Q: The target is 8-oxo-dGTP diphosphatase from Actinomycetes.

Target sequence: MTPRADRIVVVGAALFDGGRLLAARRSAPADLAGRWELPGGKVEPGERPEDALARELREELGVDAEPVGRVPGEWPLRAPYVLRVWTARLRPGSPAPRPLQDHDELRWLTPDEIWDVAWLDQDVPAVREALARSGAGLPGHTAASRGVSNTQGTASNPQGPAAARQPRDPGS

Starting minibinder: MKMTRREKIIEILERLENNISIFLESKRDFLQKVKDGTATEQDAKDFLAIIEIYFPVFKRRLEELAKAIREEQ

Modelled complex:
Amino acid sequence: MTPRADRIVVVGAALFDGGRLLAARRSAPADLAGRWELPGGKVEPGERPEDALARELREELGVDAEPVGRVPGEWPLRAPYVLRVWTARLRPGSPAPRPLQDHDELRWLTPDEIWDVAWLDQDVPAVREALARSGAGLPGHTAASRGVSNTQGTASNPQGPAAARQPRDPGS
Amino acid sequence: MKMTRREKIIEILERLENNISIFLESKRDFLQKVKDGTATEQDAKDFLAIIEIYFPVFKRRLEELAKAIREEQ
Repeated sequence: MTPRADRIVVVGAALFDGGRLLAARRSAPADLAGRWELPGGKVEPGERPEDALARELREELGVDAEPVGRVPGEWPLRAPYVLRVWTARLRPGSPAPRPLQDHDELRWLTPDEIWDVAWLDQDVPAVREALARSGAGLPGHTAASRGVSNTQGTASNPQGPAAARQPRDPGS
Repeated sequence: MKMTRREKIIEILERLENNISIFLESKRDFLQKVKDGTATEQDAKDFLAIIEIYFPVFKRRLEELAKAIREEQ
């Protein structure tokens, strides 16, 4: 009989393709704009977290993606929210990601580029753990190497309207 | 496109500057909370993660820079 029974789960996707991790830059609200996150959102009442992940990725990025494995741990967000993260991959035939809601830029980051973007503080430990797991989701693979030979022209975003996974109002 | 030694050095320095800027922003935020007496245990854990992440990043960028500087033109 706890009136405030459970924390509210926010799911985040460590979406990998070709050894690169997708990062999404927030466009709103103003105090989060310009910071980068793992895309995702709140789990709705009665929804499984894996279903929430797939739904949020379709809504925010326009992709058809599936969770691959749970990244161990959970990370506090502003109360009452807690972040849980899954590694994910694009299903065959998925469209390329586009910033449809709450983001104005997307980047596919190589392992050596991960810390070239300003992640939300709350996402940093989760990103770190997801990277430790990026090879663990594939048999015998270990995460790898760094190169500086890439030219980094971060493309400007195609467009980026709409709202996202970030709780701004922790109470209600 | 083929990168010259000069272009490599510029890229590494720009990335390093960007990495440092991100670290300094996190440091500034944590320092302000400590000064205000509002820093939480979670704030400390979060900043520790930043330290653990960025010191190897800085080391790696400096090693890359030194290697690029040593290359002959």

A: All structures and binding changes here are computed predictions, not laboratory measurements.

Q: What does Lys2Pro/Ser26Tyr do to the binder?

A: Lys2, in a loop, has no lasting target contact, while Ser26 in helix 1 grazes the target's Asp121. Predicted binding is improved, and this candidate becomes the parent sequence. Tyr26 rests against Asp121 and hydrogen-bonds to the backbone of target Trp119, while Pro2 stays uninvolved. The binder repositions, and its Arg61 loses a salt bridge to target Asp116. Tyrosine's reach may help, but neither substitution is isolated.

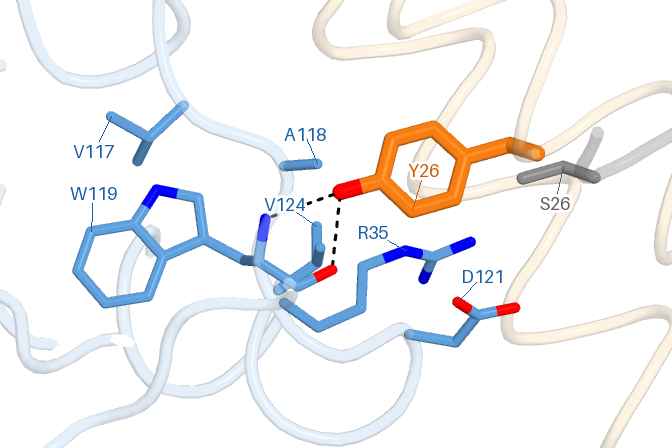
Ser26Tyr, with the old side chain gray, the new one orange, and target residues including Trp119 and Asp121 blue. Only one of the repeated predictions is pictured each time, with dashes for its possible hydrogen bonds; some don't hold up in repeat predictions, and the text doesn't count them.

Q: How does Ile53Leu/Arg60Glu compare?

A: In helix 2, Ile53 lies against the target's Trp115 and Arg128, and Arg60 forms a salt bridge with its Asp112. The pair is expected to hurt and is dropped. Leu53 keeps only Trp115, and binder Glu52 loses its bridge to Arg128. Glu60 puts a negative charge beside Asp112, so repulsion plausibly contributes.

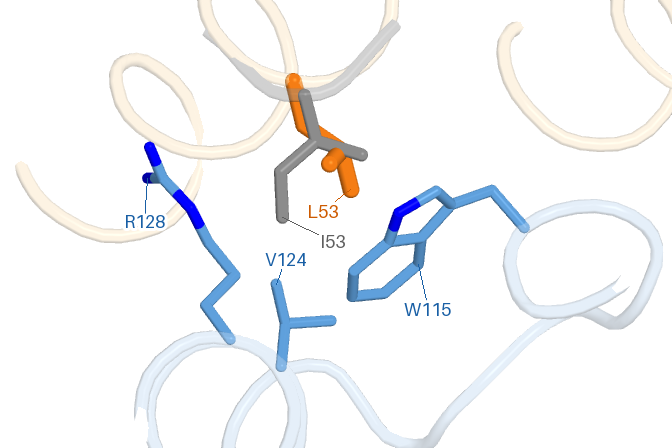
Ile53Leu beside target Trp115, Val124 and Arg128.

Q: What about Glu17Ala/Ala49Val?

A: Glu17 in helix 1 makes no persistent contact, and Ala49 in helix 2 only brushes target Arg128. This candidate outperforms the parent in silico and replaces it. Val49 nestles against the target's Pro125 and Arg128, and the bridge from binder Arg61 to target Asp116 returns. The larger nonpolar side chain probably fills spare room, though Ala17, still out of contact, could contribute indirectly.

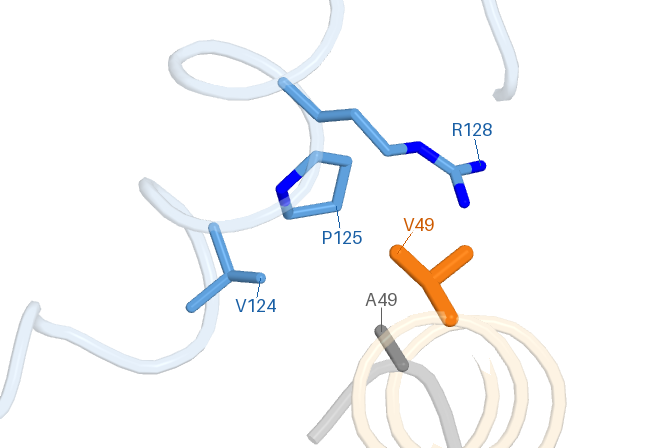
Ala49Val with target Val124, Pro125 and Arg128.

Q: And Glu52Asp/Val57Lys, both in helix 2?

A: Glu52 pairs with target Arg128, and Val57 sits against target Trp115. The substitutions are predicted to destabilize the complex severely, so the parent stays. The shorter Asp52 hardly reaches Arg128. Lys57 leaves Trp115 to form a salt bridge and a backbone hydrogen bond with target Asp112, and the binder moves. The new charge pair apparently cannot make up for the contacts lost.

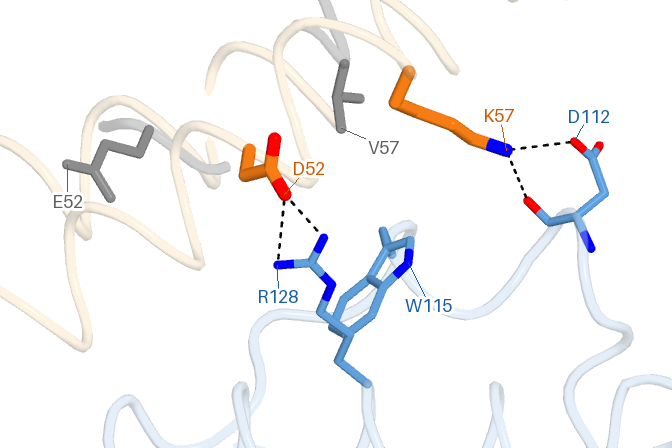
Val57Lys and Glu52Asp near target Asp112, Trp115 and Arg128.

Q: What happens with Tyr26Trp/Glu52Pro?

A: Tyr26 bonds to the target's Trp119 backbone and touches its Asp121 and Val124, while Glu52 bridges to its Arg128. Predicted binding is sharply reduced, and the candidate is discarded. Trp26 keeps the packing but loses the hydrogen bond. Pro52 makes no contact, and binder Val49 comes away from Arg128. Proline lacks the amide hydrogen a helix needs, so it may distort helix 2.

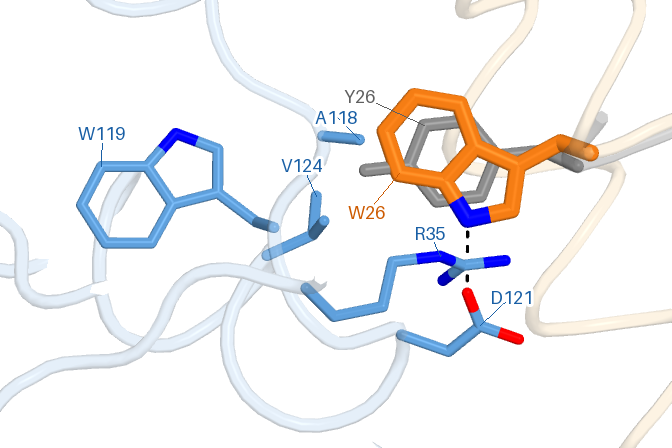
Tyr26Trp with target Trp119, Asp121 and Val124.

Q: How does Arg15Gly/Arg60Gln fare?

A: Arg15 in helix 1 bridges to the target's Asp112 and Asp116 and bonds to the Asp112 backbone, while Arg60 also pairs with Asp112. The candidate underperforms badly in silico and is set aside. Neither new residue engages the target, the binder settles differently, and its Arg61 loses the bridge to Asp112. Stripping positive charge from this acidic patch is the likely cause, and glycine may also loosen the helix.

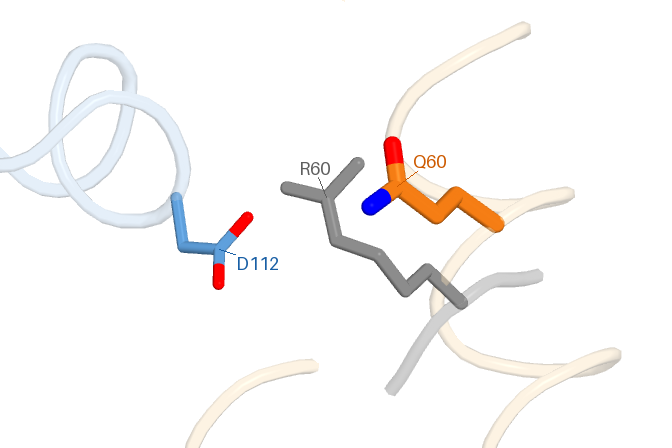
Arg60Gln near target Asp112.

Q: What comes of Asp46Asn/Glu64Gln?

A: In helix 2, Asp46 skims target Pro125, and Glu64 sits near the similarly charged target Asp112. The pair is expected to help, giving a new parent sequence. Asn46 lightly touches the target's Asp121, Gln122 and Pro125, and Gln64 hydrogen-bonds to Asp112, although binder Tyr26 loses touch with target Val124. Both substitutions replace an acid with an amide near target aspartates, which probably eases repulsion.

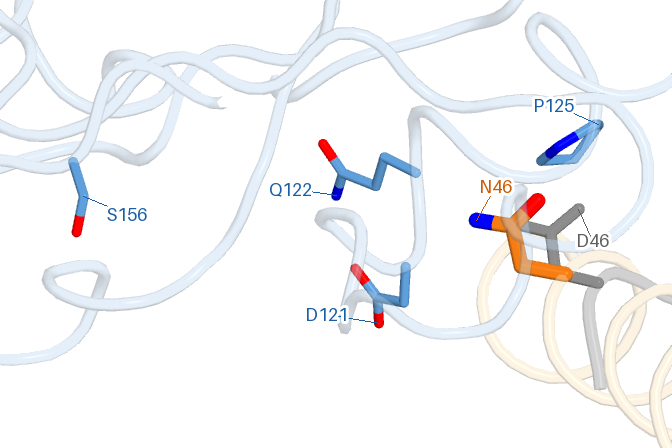
Asp46Asn beside target Asp121, Gln122 and Pro125.

Q: What about Tyr54Arg/Arg61Tyr in helix 2?

A: Tyr54 lies against target Trp115 and bonds to its backbone. Arg61 bridges to the target's Asp112 and Asp116 and bonds to the Asp112 backbone. Predicted binding is reduced, so the parent is kept. Arg54 preserves the Trp115 contacts and adds a bond to the target's Val117 backbone, but Tyr61 offers only a hydrogen bond to Asp116. The binder's Asn19 and Gln64 also lose hydrogen bonds. The missing charge at 61 may outweigh the additions.

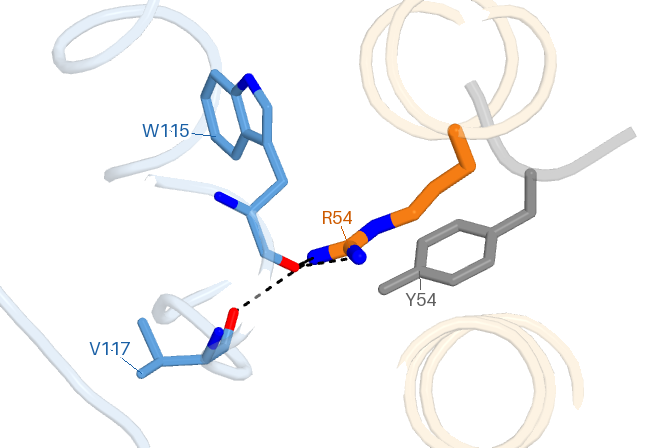
Tyr54Arg with target Trp115 and Val117.

Q: And Arg60His/Gln64Tyr?

A: Both original residues engage target Asp112, Arg60 through a salt bridge and Gln64 through a hydrogen bond. Predicted binding is essentially unchanged, and the parent stands. Neither replacement holds a contact, so both interactions look dispensable. This points to Arg15 as the costlier loss in Arg15Gly/Arg60Gln.

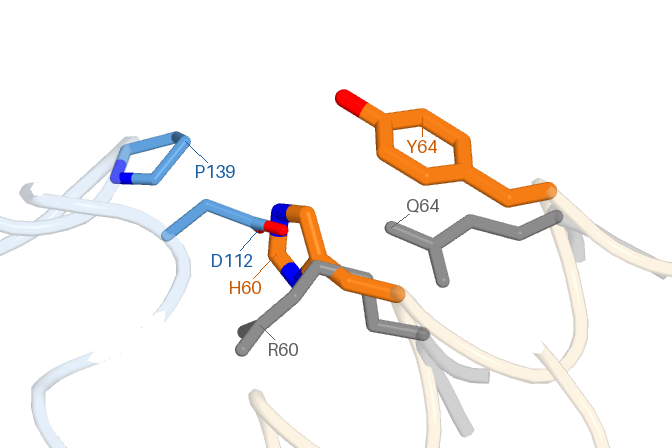
Arg60His and Gln64Tyr with target Asp112 and Pro139.

Q: What does Tyr26Ser/Ile53Val do?

A: Tyr26 contacts the target's Trp119 backbone and Asp121, and Ile53 meets its Trp115 and Arg128. The candidate performs on a par with the parent in silico and is not adopted. Ser26 hydrogen-bonds to Asp121 and Val53 keeps both of isoleucine's partners, though binder Glu25 loses a bridge to target Arg35. Tyrosine thus seems unnecessary here, and the contacts leave the earlier gain partly unexplained.

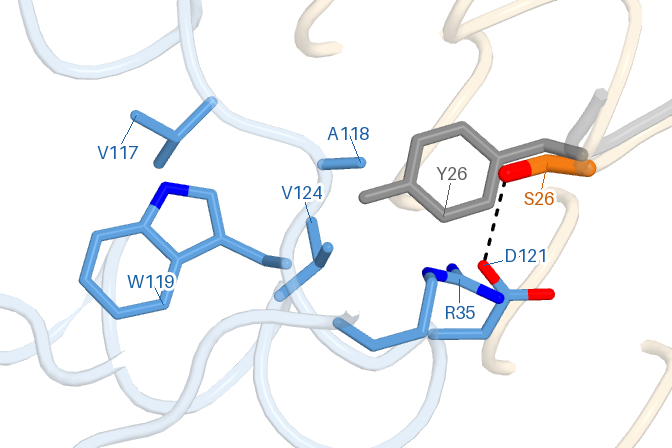
Tyr26Ser among target Arg35, Trp119 and Asp121.

Q: How about Arg15Lys/Tyr26His?

A: Arg15 spans the target's Asp112 and Asp116, while Tyr26 reaches its Trp119 and Asp121. The pair is expected to make little difference, so the parent remains. Lys15 bridges only to Asp112. His26 leans on Asp121 and hydrogen-bonds to it, and binder Asn46 draws against Asp121 too. A positive charge at 15 and a suitable hydrogen-bond donor at 26 may be enough.

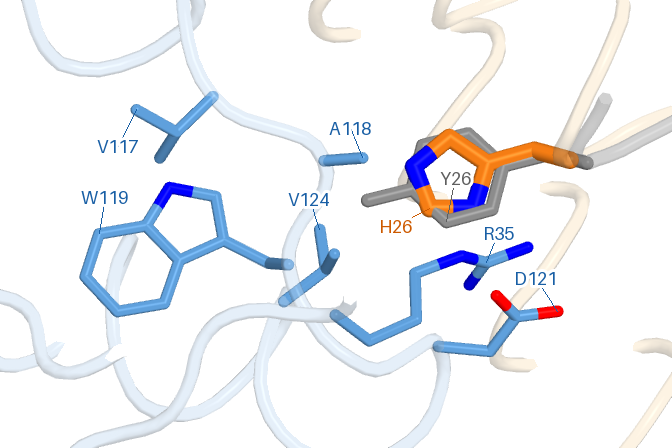
Tyr26His near target Trp119, Asp121 and Val124.

Q: What follows from Ile50Asn/Glu52Asn?

A: In helix 2, Ile50 rests on target Val124, and Glu52 pairs with target Arg128. These substitutions are predicted to destabilize the complex and are not kept. Asn50 scarcely meets Val124, and Asn52 loses the bridge. A polar amide is probably a poor partner for valine, though either substitution could contribute.

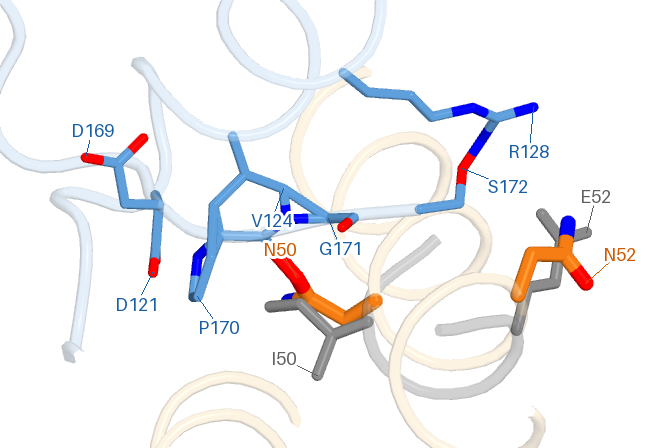
Ile50Asn and Glu52Asn with target residues including Val124 and Arg128.

Q: And Glu52Gly/Gln64Asn?

A: Glu52 bridges to target Arg128, and Gln64 bonds to target Asp112. Predicted binding holds about level, and the parent is retained. Both contacts disappear, so the Glu52 bridge seems optional. That shifts suspicion in earlier candidates toward Val57Lys, Ile50Asn and proline's effect on the backbone.

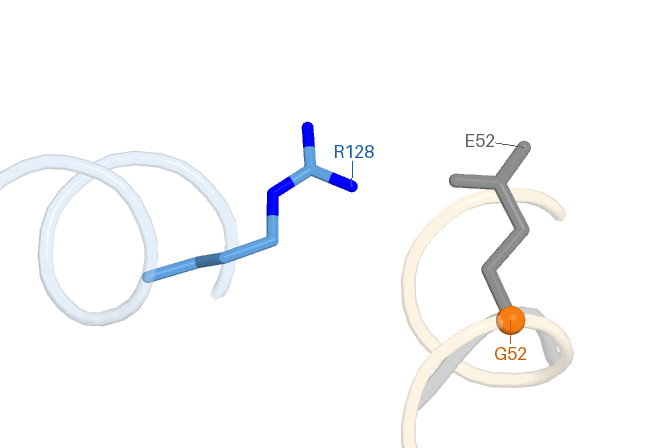
Glu52Gly near target Arg128.

Q: How does Asn19Arg/Ile53Ala fare?

A: Asn19 in helix 1 hydrogen-bonds to the target's Asp116 and Trp115 backbone, while Ile53 touches its Trp115 and Arg128. The pair is expected to hurt greatly and is dropped. Arg19 bridges to Asp116, lies against Trp115 and bonds to the target's Asp112 backbone. However, binder Tyr54 swaps its backbone partner from Trp115 to target Val117, Arg61 loses Asp116, and Gln64 loses Asp112. Ala53 no longer reaches Arg128. The bulky arginine may disrupt its neighbours while alanine leaves a gap.

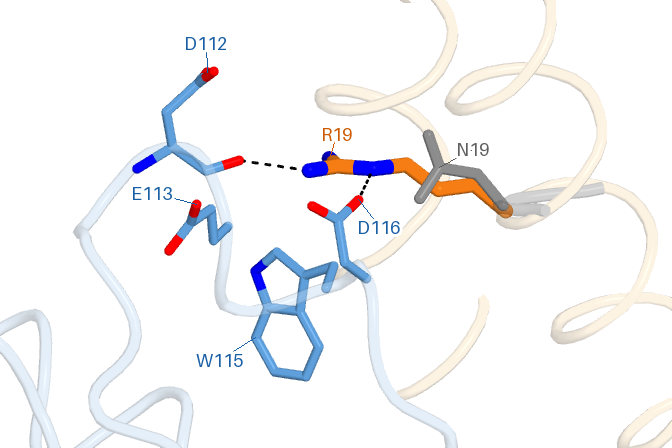
Asn19Arg with target Asp112, Trp115 and Asp116.

Q: What about Glu25Pro/Glu52Leu?

A: Glu25 in helix 1 pairs with target Arg35, and Glu52 with target Arg128. This candidate underperforms in silico, leaving the parent in place. Neither new residue makes contact, and the binder's Asp29 and Val49 lose Arg35 and Arg128 respectively. Each glutamate bridge is lost at little predicted cost in other candidates, so proline straining helix 1 is a plausible explanation.

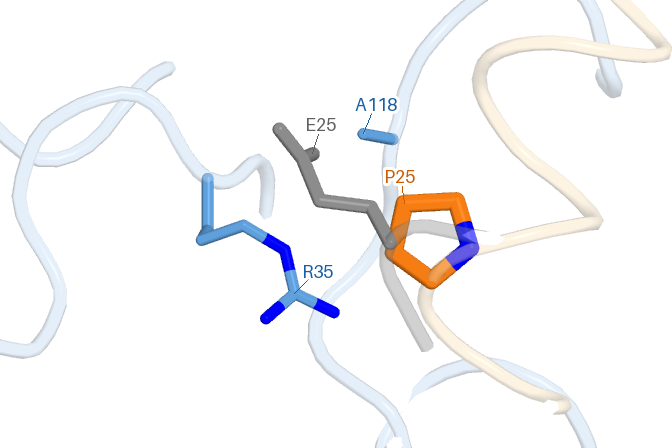
Glu25Pro beside target Arg35 and Ala118.

Q: What does Ala44Ser/Arg60Lys do?

A: Ala44 in helix 2 has no regular target partner, and Arg60 bridges to target Asp112. The predicted complex is about as stable as before, and the parent carries on. Ser44 stays out of contact and Lys60 preserves the bridge, as suits an exchange of positive side chains.

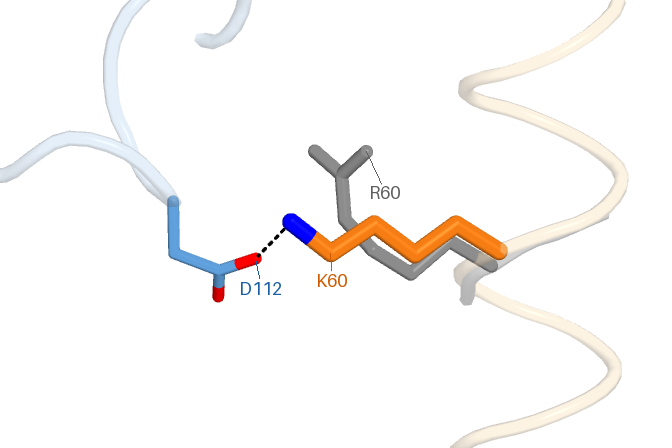
Arg60Lys with target Asp112.

Q: And Asn18Leu/Arg61Tyr?

A: Asn18 in helix 1 bonds to the backbone of target Asp116, and Arg61 bridges to that residue and target Asp112. Predicted binding is reduced, so the pair is not taken up. Leu18 touches Asp116 but cannot hydrogen-bond through its side chain, and Tyr61 only grazes the aspartates. The binder's Asn19, Arg60 and Gln64 lose polar contacts too. Both candidates containing Tyr61 underperform, suggesting that Arg61 supports this network, although it is never changed alone.

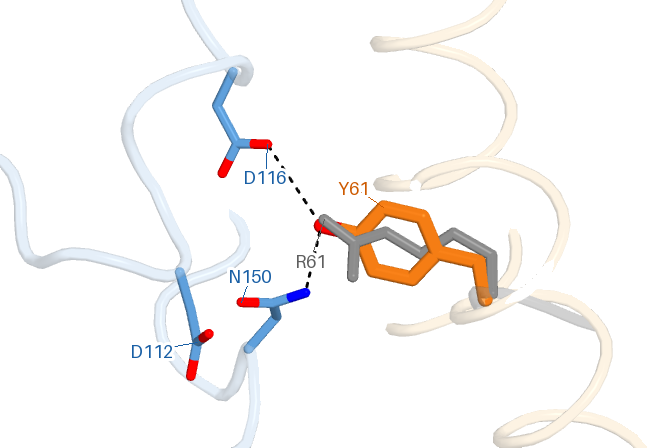
Arg61Tyr near target Asp112 and Asp116, with the old binder superimposed on the new pose.

Q: Which design is best overall?

A: The one carrying Lys2Pro/Glu17Ala/Ser26Tyr/Asp46Asn/Ala49Val/Glu64Gln. It far outperforms the starting binder in silico, and its interface is predicted with confidence.

Final sequence: MPMTRREKIIEILERLANNISIFLEYKRDFLQKVKDGTATEQDAKNFLVIIEIYFPVFKRRLEQLAKAIREEQ

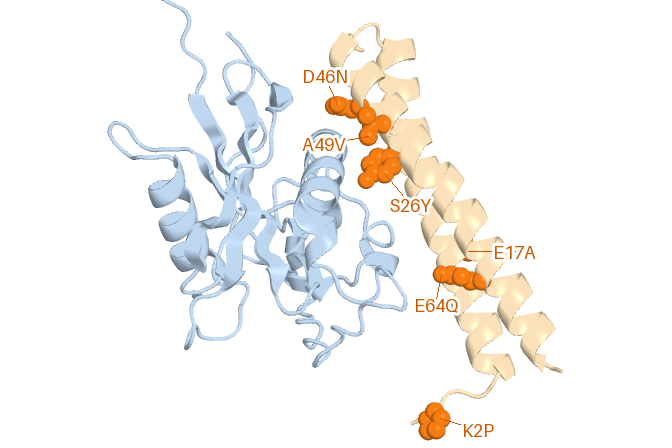
The final complex, with the target pale blue, the binder pale orange and the side chains that differ from the start as orange spheres.

Q: What does this target want from a binder?

A: The predictions favor positive side chains at binder positions 15 and 61, facing the target's Asp112 and Asp116, with lysine tolerated at 15. Nearby, they favor keeping the binder's Asn18, Asn19 and Tyr54, which hydrogen-bond to the target backbone. Nonpolar residues at binder positions 49, 50, 53 and 57 suit the target's Trp115, Val124, Pro125 and Arg128, while the binder's untested Ile22 covers target residues 116 to 118.

Binder position 26 accepts tyrosine, serine or histidine, and the salt bridges from 52 and 60 appear optional. The predictions disfavor acids at 46, 60 and 64, proline within either helix, polar residues at 50 or 57, and arginine at 19 combined with alanine at 53. Because every candidate carries paired substitutions, these preferences for individual positions remain inferences.